The starting design is a 124-residue nanobody whose three binding loops, CDR1 to CDR3, sit against a strand and neighboring loop of its target, a glycosyltransferase from Enterobacteriaceae.

Target sequence: MKNIAFIITKSEIGGAQTWVNEIANLMKDDCNVYLITSDDGWLTQSNNFHGVYIIPGVKKYFSVSAYFKLIKFLRDNKITSLVASSANAGIYARLAKLACRFNCVYVSHGWSCLYNGDDLKIFFL

Starting nanobody: QVQLQESGGGLVQAGGSLRLSCAASGRTDDIQQMGWFRQAPGKEREFVAAIRLLSDYTYDADSVKGRFAISRDNAKNTVYLQMNSLKPEDTAVYYCAADPILSPPFGRSPDIYWGQGTQVTVSS

Numbering is sequential along each chain. The binder's Gln32, Leu54, Ile101 and Leu102 line the target strand from Val52 to Ile54, while its Arg52 and Ser55 engage target Asp40. All structures and shifts in binding here are computed, and none has been checked by experiment. Each step is compared with the baseline, the best design so far.

## Step 1: position 106

What comes of swapping the binder's phenylalanine 106 to leucine?

Predicted binding is weaker. Neither side chain at this CDR3 position keeps hold of the target, and nearby residues even gain packing, so the contacts do not explain the loss.

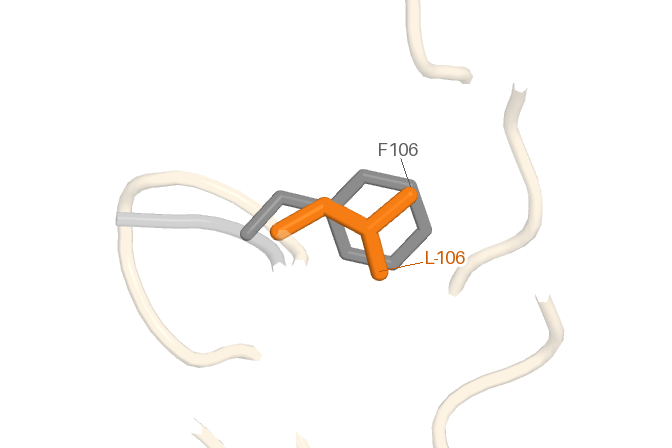
Phenylalanine 106 to leucine, with the old side chain gray and the new one orange; target residues, blue in other close-ups, are too distant to appear. These views use one predicted model apiece and draw its polar contacts as dashes; a bond that most other predictions lack is treated as absent in the text.

## Step 2: position 54

How does leucine 54 to tyrosine, in CDR2, fare?

Predicted affinity increases, and the swap enters the baseline. Tyrosine keeps leucine's contact with target Ile54 and also reaches Pro56, plausibly because aromatic rings lie well against proline. The binder's Ile101 also picks up target Phe73.

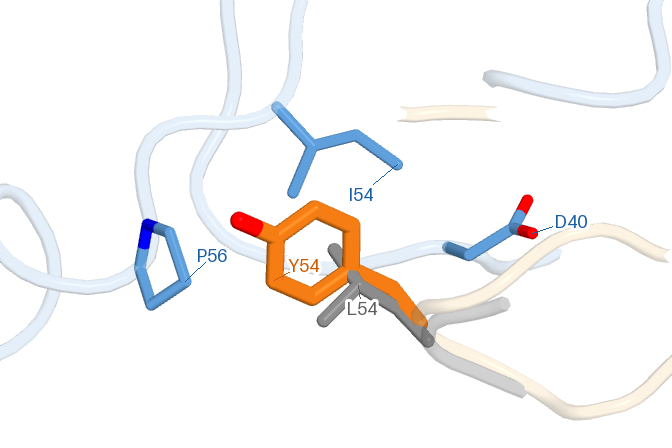
Leucine 54 to tyrosine, beside target Asp40, Ile54 and Pro56.

## Step 3: position 52

What about arginine 52 to tyrosine in the same loop?

Computed binding goes down sharply. Arginine forms a salt bridge with target Asp40 and a hydrogen bond to the Thr44 backbone, whereas tyrosine only rests against Asp40. Losing the charge pair is the likely cost.

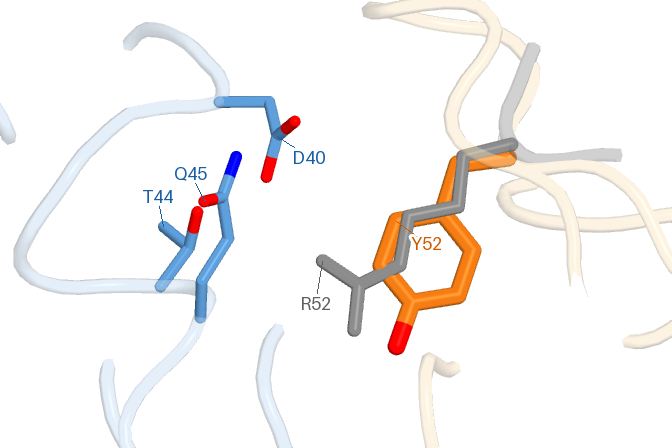
Arginine 52 to tyrosine, with target Asp40, Thr44 and Gln45.

## Step 4: positions 52 and 54

What happens with arginine 52 to glutamine plus tyrosine 54 to asparagine?

The pair is predicted to be very harmful. This variant cannot be placed reliably on the target, so its contacts are unknown. It gives up both the charge facing target Asp40 and the ring covering Ile54 and Pro56, and either could matter.

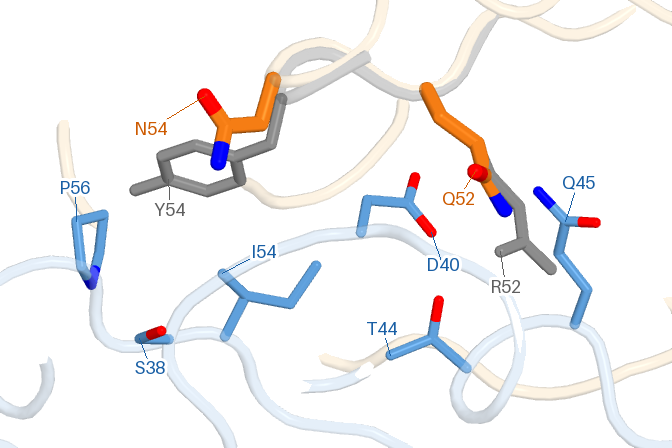
Arginine 52 to glutamine and tyrosine 54 to asparagine, laid onto the earlier pose near target Asp40, Thr44, Ile54 and Pro56.

## Step 5: positions 101 and 105

In CDR3, what do isoleucine 101 to phenylalanine and proline 105 to aspartate do together?

Predicted binding is much weaker. Isoleucine lies against target Tyr34, Gly51, Val52 and Phe73, while phenylalanine here meets only Tyr53 and Phe73. Position 105 has no lasting contact either way, though removing a rigid proline may reshape the loop.

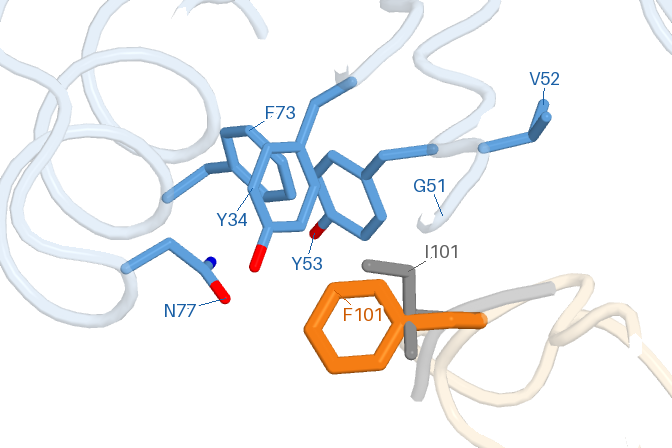
Isoleucine 101 to phenylalanine, near target Tyr34, Tyr53 and Phe73.

## Step 6: positions 55 and 102

How does the design respond to serine 55 to alanine with leucine 102 to valine?

Predicted affinity decreases greatly. In the baseline, Ser55 hydrogen-bonds to target Asp40, and Leu102 pairs backbone to backbone with target Val52. Alanine lacks serine's hydroxyl, but with no trustworthy structure for this variant, the cause stays uncertain.

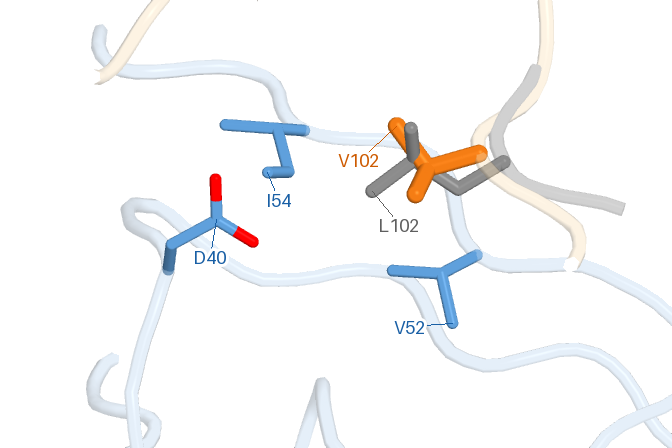
Leucine 102 to valine, with target Asp40, Val52 and Ile54.

## Step 7: positions 101 and 102

What if isoleucine 101 to phenylalanine accompanies leucine 102 to valine?

Computed binding is about unchanged, so the baseline stands. Phe101 adds target Tyr53 to isoleucine's contacts, and Val102 keeps the backbone pairing while adding target Ile54. The binder's Asp30 gains a salt bridge to target Lys72 but nears the like-charged Asp76. Meanwhile Arg52 lets go of target Thr44, and Ser55 of target Asp40, so gains and losses may cancel.

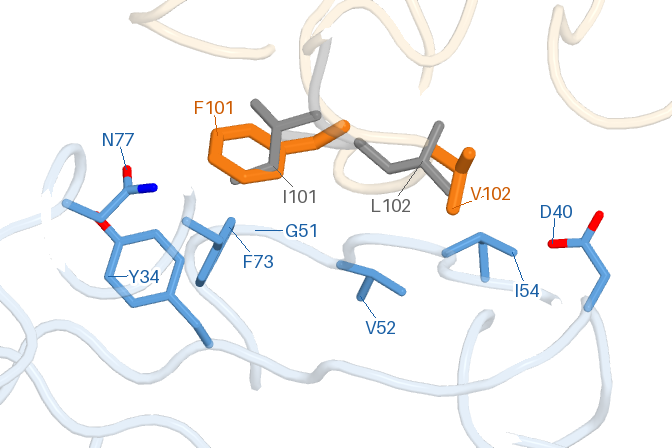
Isoleucine 101 to phenylalanine and leucine 102 to valine, against target Tyr34, Val52, Ile54 and Phe73.

## Step 8: positions 101 to 103

And if serine 103 to threonine joins isoleucine 101 to phenylalanine and leucine 102 to valine?

Predicted binding is stronger, and all three swaps carry forward. Serine only grazes target His50 and Gly51, but threonine hydrogen-bonds to the Val52 backbone. The contact changes of step 7 largely recur, and the binder's Arg27 gains a salt bridge to target Asp76. Threonine is the only difference from that step, so it makes the gain in this setting, perhaps because its branched side chain holds the hydroxyl in place.

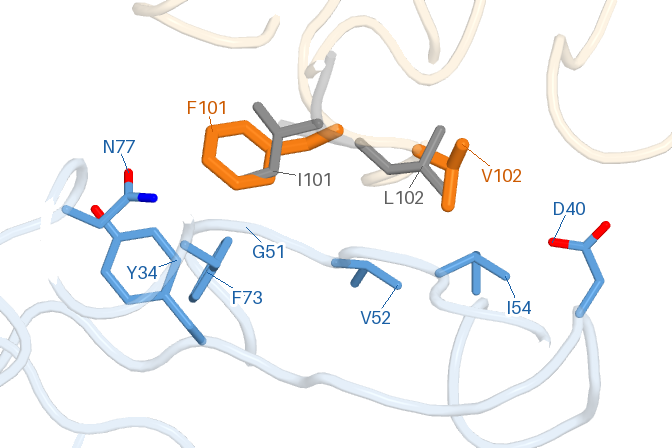
Isoleucine 101 to phenylalanine and leucine 102 to valine, among target Tyr34, Gly51, Val52, Ile54 and Phe73.

## Step 9: position 56

What is the effect of aspartate 56 to serine in CDR2?

The swap is predicted to be harmless but brings no gain and is not kept. Neither residue touches the target consistently.

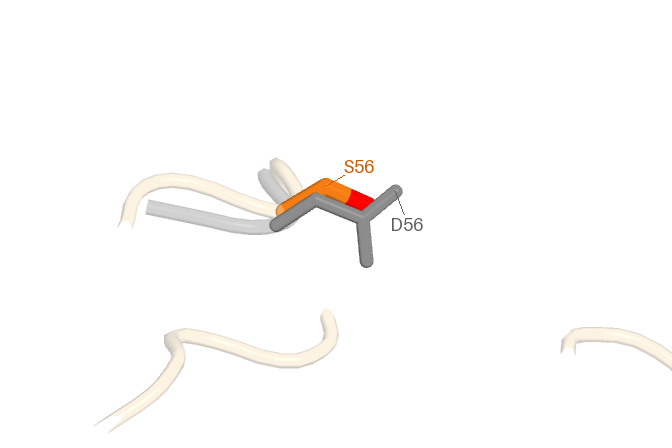
Aspartate 56 to serine, with no target residue near enough to draw.

## Step 10: positions 54 and 111

Where do tyrosine 54 to methionine and aspartate 111 to methionine lead?

Computed binding goes down steeply. Met54 still covers target Ile54 and Pro56 but loses the hydrogen bond and packing that Tyr54 now has with target Asp40. Position 111 loses a faint touch on target His50, and Arg27 its salt bridge, though CDR3 gains contacts elsewhere. The loss at Asp40 may contribute, but neither swap is tested alone.

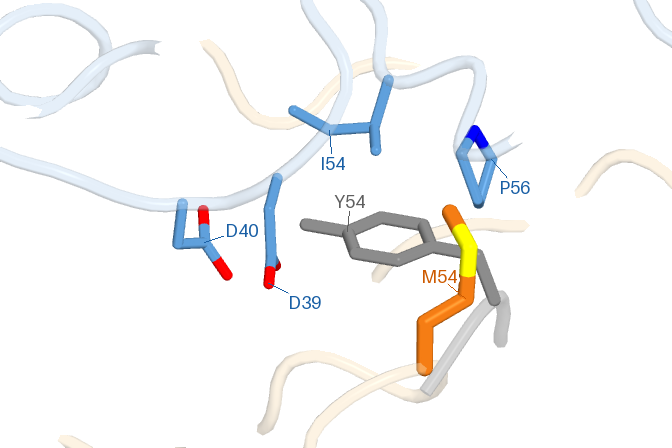
Tyrosine 54 to methionine, beside target Asp39, Asp40, Ile54 and Pro56.

## Step 11: position 101

What does returning phenylalanine 101 to isoleucine do?

Predicted affinity decreases by a wide margin. Phenylalanine spans target Tyr34, Gly51, Val52, Tyr53 and Phe73, of which isoleucine retains only Phe73. The binder's Arg52 and Ser55 recover their earlier hydrogen bonds, while Arg27 and Tyr54 lose polar contacts. With Val102 and Thr103 present, this patch seems to need the larger ring.

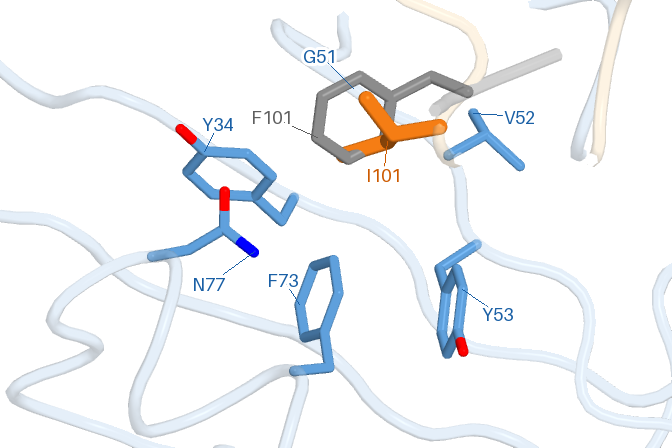
Phenylalanine 101 to isoleucine, with target Tyr34, Val52, Tyr53 and Phe73.

## Step 12: positions 52 and 103

How do arginine 52 to glycine and threonine 103 to serine turn out?

They are predicted to be strongly harmful together. Glycine has no side chain to pair with target Asp40, and serine merely brushes target Phe49 through Val52, without threonine's hydrogen bond. The binder's Arg27 and Tyr54 also lose their acidic partners. Steps 3 and 8 suggest that both swaps contribute.

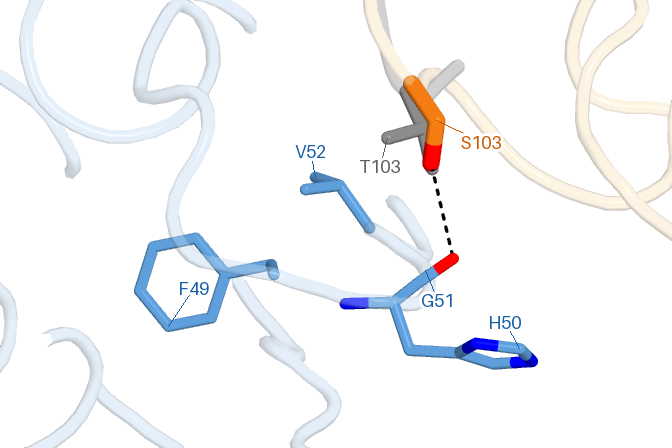
Threonine 103 to serine, along target Phe49, His50, Gly51 and Val52.

## Step 13: position 27

In CDR1, what follows from arginine 27 to lysine?

Predicted binding stays roughly level, and arginine remains. Lysine loses the salt bridge to target Asp76 but also escapes the like charge of target Lys72, which may be an even trade.

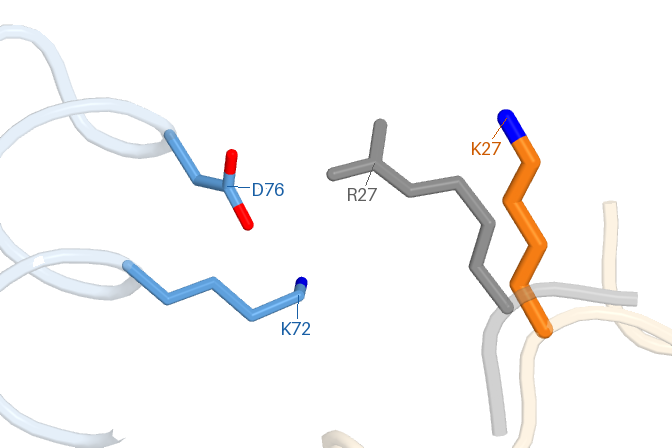
Arginine 27 to lysine, near target Lys72 and Asp76.

## Step 14: positions 54 and 57

What results from tyrosine 54 to tryptophan with tyrosine 57 to lysine?

Computed binding goes up, and both swaps join the baseline. Tryptophan keeps the packing against target Asp40, Ile54 and Pro56, and hydrogen-bonds to Asp39 in place of Asp40. Position 57 makes no stable contact before or after, although a positive charge may suit this acidic region. The two effects cannot be separated.

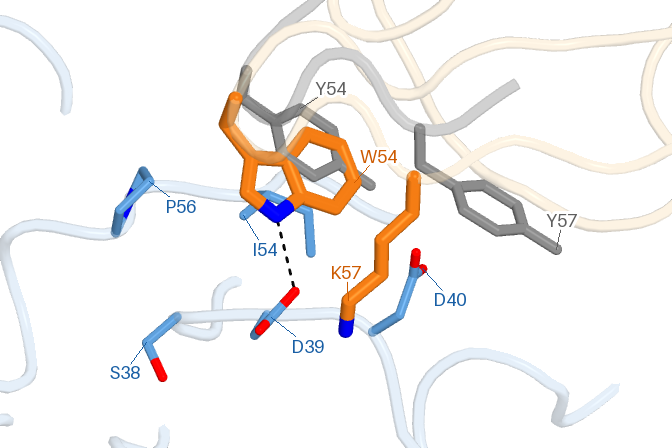
Tyrosine 54 to tryptophan and tyrosine 57 to lysine, with target Asp39, Asp40, Ile54 and Pro56.

## Step 15: positions 56, 105 and 109

What about combining aspartate 56 to serine, proline 105 to aspartate and serine 109 to asparagine?

Predicted binding is far weaker. None of these positions holds the target directly, yet Val102 loses target Ile54, and Thr103 its bond to target Val52. The proline swap also appears in step 5, which hints at a disturbed CDR3 shape without proving it.

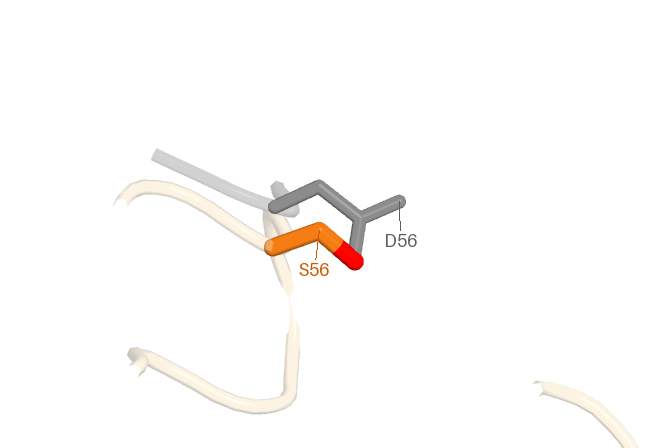
Aspartate 56 to serine, with no target residue within drawing range.

## What the target wants

The best design comes from step 14, with predicted binding far stronger than at the start. It carries Trp54, Lys57, Phe101, Val102 and Thr103.

Final nanobody: QVQLQESGGGLVQAGGSLRLSCAASGRTDDIQQMGWFRQAPGKEREFVAAIRLWSDKTYDADSVKGRFAISRDNAKNTVYLQMNSLKPEDTAVYYCAADPFVTPPFGRSPDIYWGQGTQVTVSS

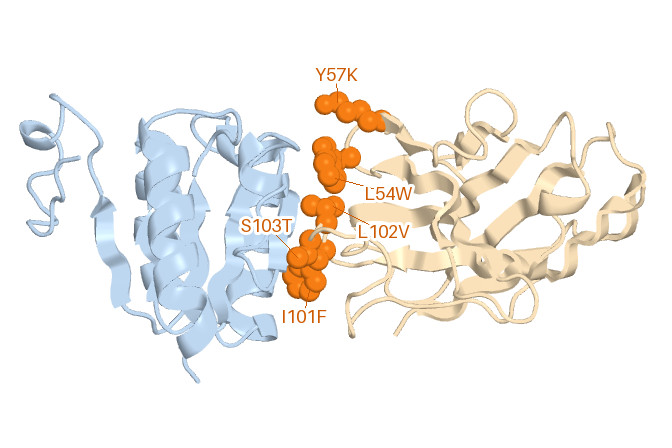
The whole final complex, with the target pale blue, the binder pale orange and side chains that differ from the start as orange spheres.

In CDR2, the predictions favor arginine at 52 to pair with target Asp40. At 54 they favor an aromatic hydrogen-bond donor that covers target Ile54 and Pro56 while reaching Asp39 or Asp40.

In CDR3, they favor a combination: Phe101 across target Tyr34, Tyr53 and Phe73, with Val102 and Thr103 bonding to the target's Val52 backbone. CDR1 completes the interface, with Gln32 on the target strand and Asp30 at target Lys72, though neither is varied here.

The predictions argue against removing the charge at 52 or shrinking the rings at 54 and 101. They also suggest leaving Phe106, and probably Pro105, alone, since a loop residue can matter without holding the target itself.